The target was the regulatory protein RecX from Pseudomonadota.

Target sequence: MQELTSEQIDIRRAALGLLARREHSCKELLDKIVRRFPGKIDLIKEEVGFLSYEGLQSDARLAEVYVRSRAGQGRGLEKIRAELKNKGVRDKEIKTALLQCGVDWLENLNRISSRRFGNTRPENARERAKRSRFFRQRGFSFDEIATLF

Starting minibinder: DREAREFLDALEEILEEIIANAAPDSRLGRDAREILELLRRFRRGGGRRRDLREFARRVFRGMSRHFFREAFEILSAASRRRLIRVPYFLSSVQ

Computed backbone of the complex, before any changes:
Amino acid sequence: MQELTSEQIDIRRAALGLLARREHSCKELLDKIVRRFPGKIDLIKEEVGFLSYEGLQSDARLAEVYVRSRAGQGRGLEKIRAELKNKGVRDKEIKTALLQCGVDWLENLNRISSRRFGNTRPENARERAKRSRFFRQRGFSFDEIATLF
Amino acid sequence: DREAREFLDALEEILEEIIANAAPDSRLGRDAREILELLRRFRRGGGRRRDLREFARRVFRGMSRHFFREAFEILSAASRRRLIRVPYFLSSVQ
């Protein structure tokens, strides 16, 4: 059995410190740790790989937590999907997290519409377009937004 | 040495939770029981900081590379975060 070098221990500790605060994707860990250990990308990839193999890091768990948290903050499905993809989570794991989250996306849309605009209808086409842009920016689809009007 | 005591208490609680929820004859259950026995022997021996490195090595070897994956399947989210602090602490002792 090969003992870890001091450098390997430091990298592993940095990654574990991040994971102890919240779930992270593999890409998130790589991006953060490379800043603290410049020029060590191959070693960092190896150590993060061991953490993933051991189950201490999981893209699937990150995706589950992220969907629940961001949907609770009023973010729509399309934006959540894009953000997870940018974090390096693969499409299969994103789809699984979205399917298993239990979020009623239309109910969330209605709640946010009521919070932002009350129970009012848009008075004209300009106001309708303004509201549509607001919801699109939060990641709701055109089909979802159409149900409001 | 309050930090070490708090760590050992947390480790004991997590191991007991694992043992309670793992299948009786599972590898996870056996590994958790072995680590718990190491912990209890360490505490009976005074739990001195000078002995902590040897204890950490033995605990680290008892946590197989499948240990965390299997434990995470049966633990709550809060317990998972607490369990991650174990390898973090053990790394600082080595």
């Amino acid at each position: 059995m090969q003992e870890l070098t001091s450098e390997q221990i430091d990298i592993r500790r940095a990654a574990l410190g991040l994971l102890a605060r919240r779930e992270h994707s593999c890409k998130e860990l790589l991006d953060k740790i490379v800043r603290r250990f410049p020029g060590k990308i191959d070693l960092i990839k190896e150590e993060v790989g061991f953490l993933s193999y051991e189950g201490l890091q999981s893209d699937a768990r990150l995706a589950e937590v992220y969907v629940r948290s961001r949907a609770g903050q009023g973010r729509g499905l399309e934006k959540i999907r894009a953000e997870l993809k940018n974090k390096g989570v693969r499409d299969k794991e994103i789809k699984t997290a979205l399917l298993q989250c239990g979020v009623d996306w239309l109910e969330n849309l209605n709640r946010i519409s009521s919070r932002r605009f009350g129970n009012t209808r848009p008075e004209n086409a300009r106001e309708r377009a303004k509201r549509s842009r607001f919801f699109r920016q939060r990641g709701f689809s055109f089909d979802e937004i159409a149900t409001l009007f | 040495d309050r930090e070490a005591r708090e760590f050992l208490d947390a480790l004991e609680e997590i191991l007991e939770e694992i043992i309670a929820n793992a299948a009786p004859d599972s590898r996870l259950g056996r590994d958790a029981r072995e680590i718990l026995e190491l912990l209890r022997r360490f505490r009976r021996g005074g739990g001195r900081r000078r002995d902590l490195r040897e204890f950490a090595r033995r605990v680290f070897r008892g946590m197989s590379r499948h240990f965390f994956r299997e434990a995470f399947e049966i633990l709550s989210a809060a317990s998972r975060r607490r369990l991650i602090r174990v390898p973090y602490f053990l790394s600082s002792v080595q």

All structures and outcomes here were computed rather than measured, and may not reflect real binding.

With the binder mutation S91T, predicted affinity increased over the starting design. S91, on binder helix 5, had touched only target R13, whereas threonine also reached I9 and R12. Its extra methyl group probably filled space between the isoleucine and the aliphatic stems of the arginines. Elsewhere, binder R81 replaced R85 against target A20, and binder I84 gained target L16. This mutant became the current lead.

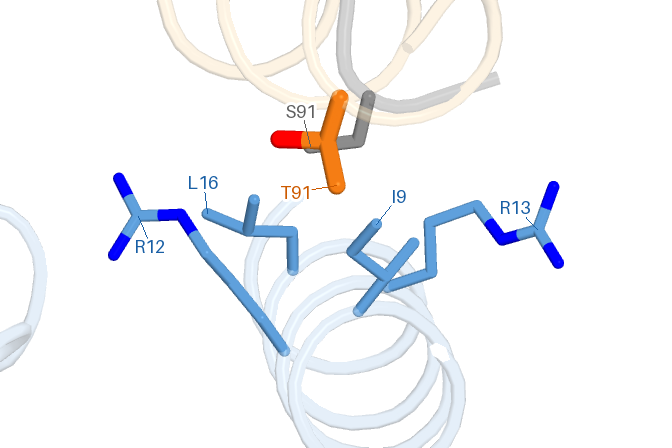
S91T beside target I9, R12, R13 and L16, with the old side chain in gray, the new one in orange and target residues in blue. Each close-up shows one of several predicted models, with close polar atoms joined by dashes; some don't hold up in repeat predictions, and the text doesn't count them.

Carrying Y88D, the binder was predicted to be severely impaired in binding relative to the current lead. Y88, also on helix 5, had lain across target R13, L16 and G17, and the mutant could not be placed reliably on the target. Aspartate might seem a natural partner for R13, but it likely left the leucine and glycine uncovered and put a charge on a largely nonpolar patch.

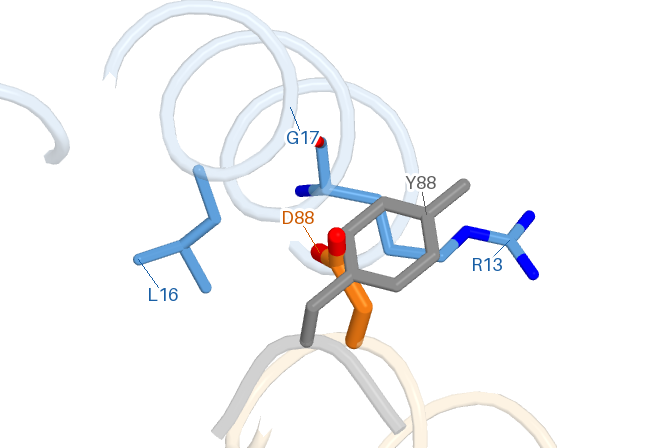
Y88D laid onto the earlier design's pose, with target R13, L16 and G17.

The F68K+Y88E+T91I mutant was expected to bind far more weakly than the current lead. F68, on binder helix 4, had rested against target L56, while Y88 and T91 covered the target helix from I9 to G17. No dependable complex emerged. Charges replacing both aromatic rings were a plausible cause, in line with Y88D, but the three effects could not be separated.

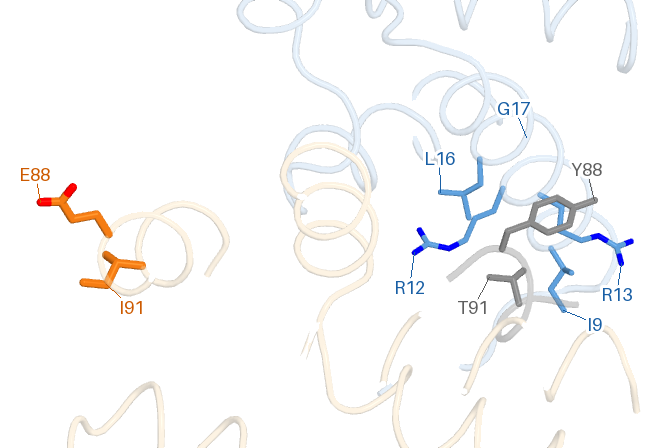
T91I and Y88E laid onto the earlier design's pose, with target I9, R12, R13, L16 and G17.

When R65S+F68Q+R69K was introduced into helix 4, the predicted complex was much weaker. Binder R65 had hydrogen-bonded to target Y53 and leaned on Y53 and E54, F68 had covered L56, and R69 had only grazed E54 and G55. The mutant's position on the target was uncertain. Serine lacks arginine's reach and glutamine is a polar partner for leucine, so either could have contributed.

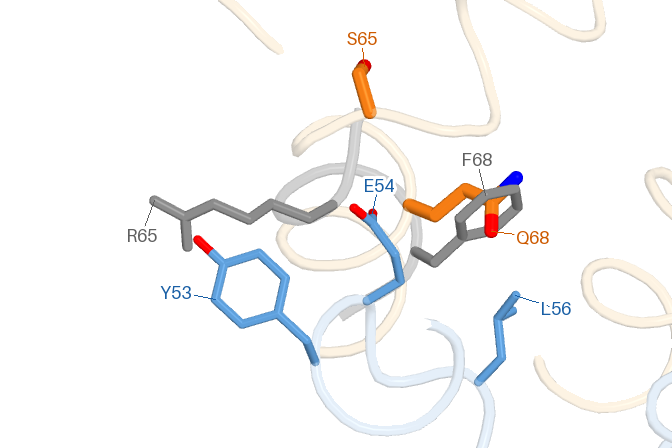
F68Q and R65S with target Y53, E54 and L56.

In the prediction, the F68H mutant's binding fell far short of the current lead's. Exchanging just the ring that sat on target L56 was enough to leave the binder without a well-defined placement. Histidine is aromatic but much more polar than phenylalanine, which suggested that this site needed a hydrophobic side chain. That reading also fitted the mutants containing F68K and F68Q.

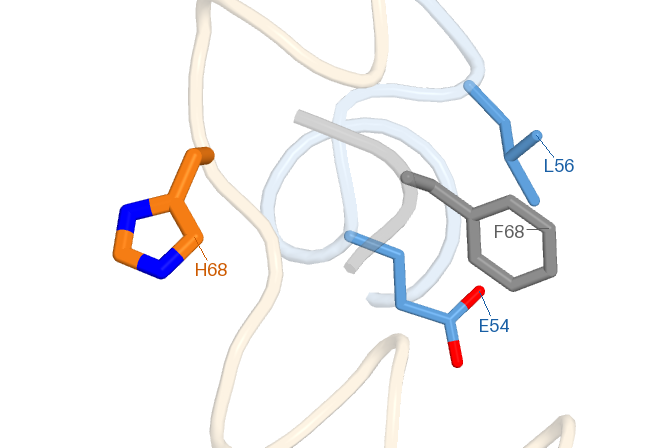
F68H laid onto the earlier design's pose, with target E54 and L56.

The modeled complex suggested that Y88W left binding about the same. Tryptophan kept tyrosine's contacts with target R13 and L16, gave up G17 and formed a hydrogen bond to the R13 backbone. Binder R69 also settled against target G55. Either large ring apparently covered this patch adequately, and the current lead kept Y88.

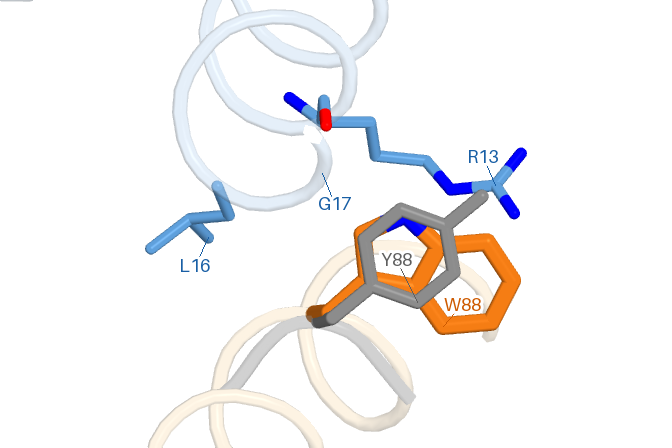
Y88W with target R13, L16 and G17.

Predicted affinity dropped sharply following S92D. Binder S92, on helix 5, had only brushed target R13, yet the mutant yielded no trustworthy binding arrangement. So light a contact did not explain the loss, particularly as aspartate could in principle have paired with the arginine.

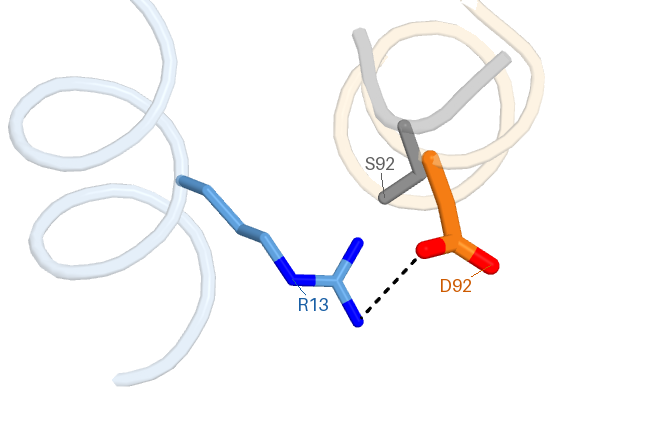
S92D with target R13.

With T91R, the binder's modeled binding was greatly impaired. Threonine had nestled among target I9, R12 and R13, and with arginine there the complex could not be modeled with confidence. A long, positive side chain probably crowded the site and was repelled by the two target arginines, where the small, neutral serine and threonine had both fitted.

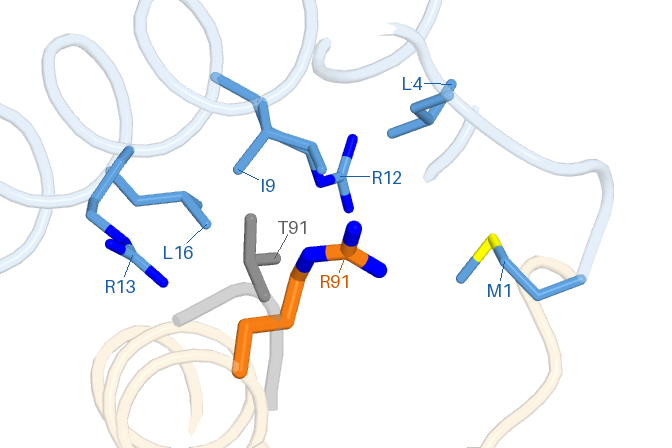
T91R with target M1, L4, I9, R12, R13 and L16.

The R69N mutant was predicted to bind on par with the current lead. Binder R69 had made only glancing contact with target E54 and G55, and asparagine instead hydrogen-bonded to target R61. Binder R80 gained a hydrogen bond to the target L19 backbone, but Y88 lost target G17 and binder E73 came near the like-charged target E64. These gains and losses may have canceled, and the mutation was not kept.

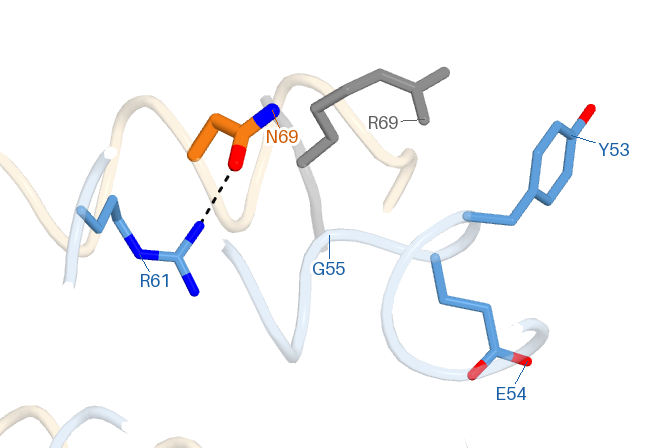
R69N with target Y53, E54, G55 and R61.

Once R69F+F72Y+R81T was introduced, the complex was expected to be far weaker. On the binder, R69 had skimmed target E54 and G55, F72 had lain against L56 and R61, and R81 against A20 and R21. The mutant found no convincing position. Added ring bulk on helix 4 might have obstructed the target loop around G55, although no single mutation could be blamed.

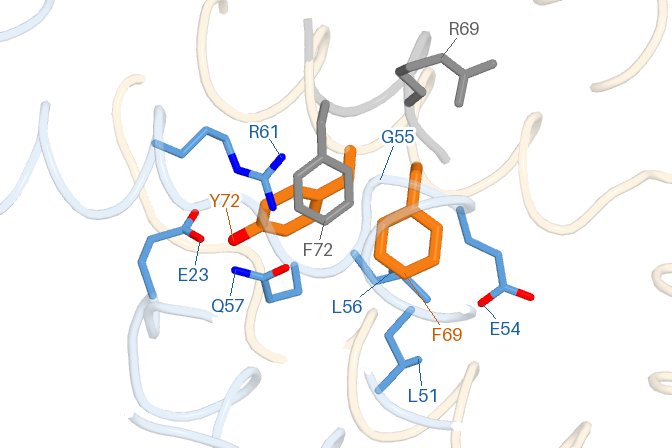
F72Y and R69F laid onto the earlier design's pose, with target E23, L51, E54, G55, L56, Q57 and R61.

The F72T mutant's predicted binding outperformed the current lead's by a wide margin. Phenylalanine had pressed on target L56 and R61, whereas threonine sat against G55 and hydrogen-bonded to the E54 backbone. A small side chain with a hydroxyl probably suited this stretch, where glycine leaves the main chain accessible. Binder F60, R61 and M63 also gained backbone hydrogen bonds with target M1, suggesting a wider adjustment of the fit, while R81 lost target A20 and P87 lost target L56. This mutant became the current lead.

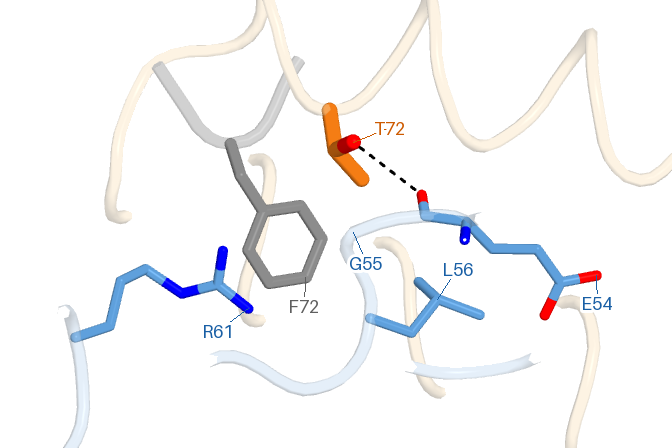
F72T with target E54, G55, L56 and R61.

Modeling indicated that H66E did not appreciably change binding. H66, on binder helix 4, had hydrogen-bonded to target Y53, which glutamate hardly reached. Binder R81 meanwhile gained a hydrogen bond to the target R21 backbone. The histidine's bond was perhaps dispensable or compensated for, and the current lead retained H66.

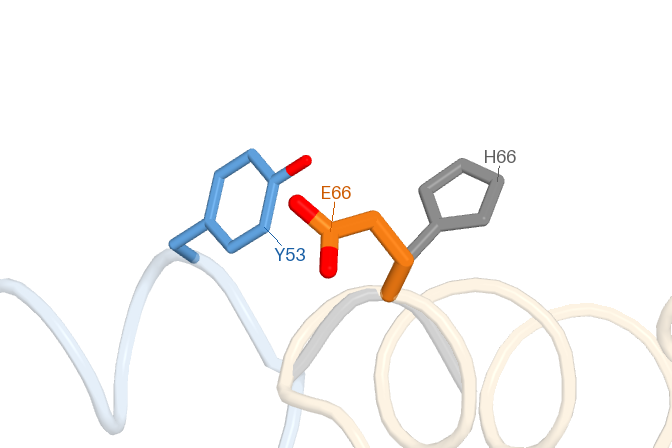
H66E with target Y53.

Computed affinity rose following E3R+R81K+P87A. E3, on binder helix 1, had formed a salt bridge with target R13, and R81 had hydrogen-bonded to the L19 and A20 backbones and touched R22. Neither replacement kept a steady contact. Alanine at 87 still met target L16 and may have made helix 5 more regular, since proline cannot donate a backbone hydrogen bond. Binder R80 gained a salt bridge with target E23, I84 moved from target L16 to L56, and hydrogen bonding to target R13 passed from Y88 to T91. No one mutation could be credited, and all three were carried into the current lead.

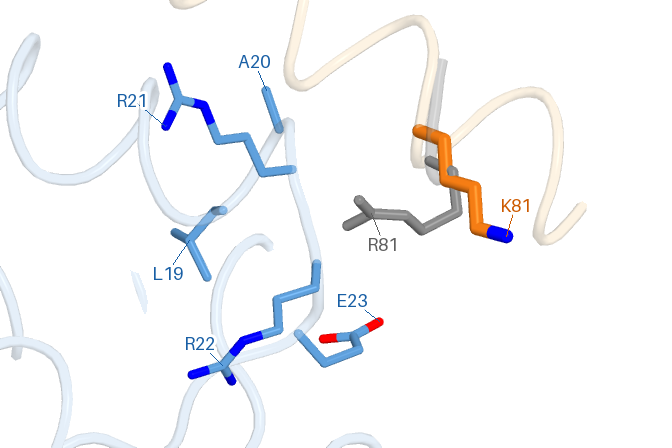
R81K with target L19, A20, R21, R22 and E23.

Carrying F68I, the binder was essentially unchanged in predicted binding. F68 had by now been touching target M1, E54 and L56, and isoleucine kept E54 and L56. The backbone hydrogen bond between binder R69 and target E54 was lost. Set beside F68H, though on a different background, this suggested that hydrophobicity mattered more at 68 than a ring. F68 stayed in the current lead.

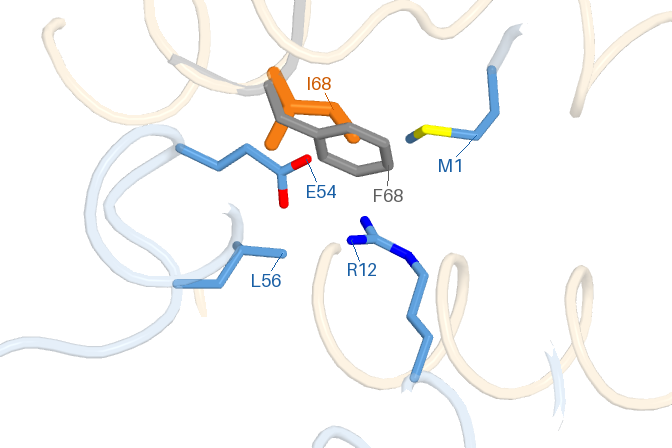
F68I with target M1, R12, E54 and L56.

The F60A+L83E+Q94H mutant was expected to bind more weakly than the current lead. F60, on binder helix 3, had covered target M1 and hydrogen-bonded to its backbone. Alanine scarcely touched it, and binder R61, M63 and R65 lost their hold on M1 too. E83, on helix 5, still met target L56, but set a charge where leucine had matched leucine. At the binder's tail, H94 kept the contact with target I9 and added M1, while T91 gained I9 and a hydrogen bond to R12. The losses around M1 or the charge at 83 may have outweighed these gains.

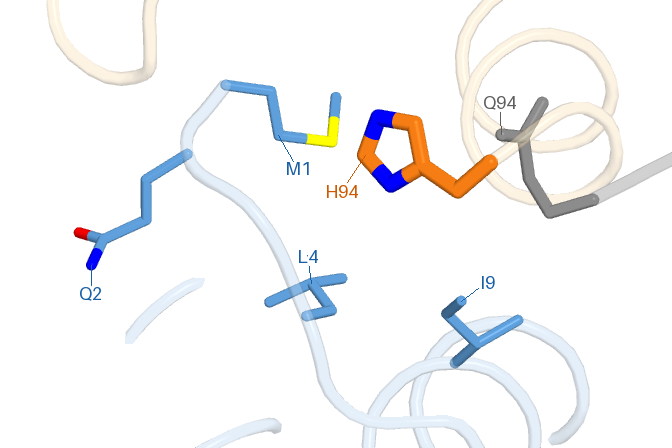
Q94H with target M1, Q2, L4 and I9.

When R80N+L83F+I84L was introduced into helix 5, the modeled complex was far weaker. Binder R80 had paired with target E23 while lying against the like-charged R61, L83 had touched L56, and I84 had spanned L19, A20 and L56. The mutant had no reliable docking position. Loss of the salt bridge or a poorer fit of the reshaped hydrophobic residues could each have been responsible.

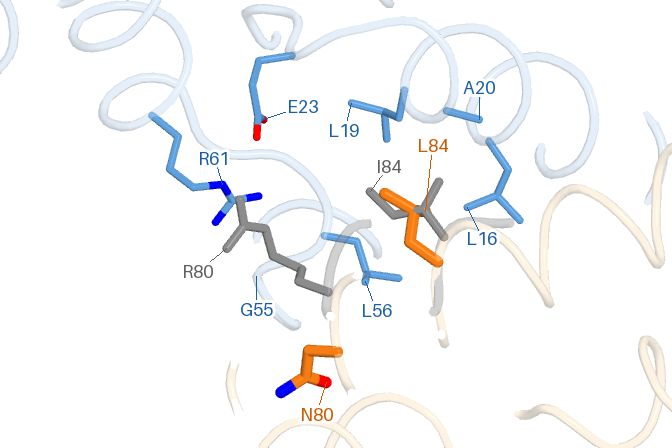
I84L and R80N with target L16, L19, A20, E23, G55, L56 and R61.

The best design overall combined S91T, F72T and E3R+R81K+P87A. It was predicted to bind far better than the starting design, with a confidently modeled interface.

Best design: DRRAREFLDALEEILEEIIANAAPDSRLGRDAREILELLRRFRRGGGRRRDLREFARRVFRGMSRHFFREATEILSAASRKRLIRVAYFLTSVQ

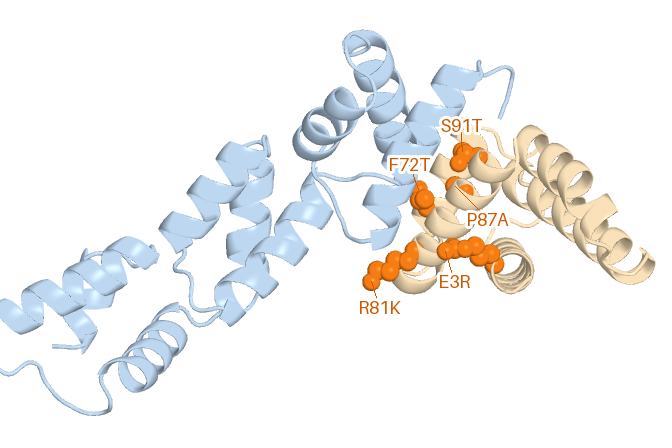
The whole final complex, with the target in pale blue, the binder in pale orange and side chains that differ from the start as orange spheres.

The predictions favored a binder whose helices 4 and 5 gave hydrophobic cover to target L56 and the L16–A20 stretch. That meant phenylalanine or isoleucine at 68 and a large aromatic residue at 88, supported in the best design by L83, I84 and A87. Threonine was favored at 91, beside target R12 and R13, and especially at 72, where it reached the target E54 backbone. Around this core, binder R65 paired with target E47 and E54, R80 paired with target E23, and F60 and its neighbors held target M1, although these contributions were never isolated. Positions 66 and 69 tolerated the polar replacements tried there singly. The predictions disfavored polar or charged residues at 68, aspartate at 88 or 92, and arginine at 91.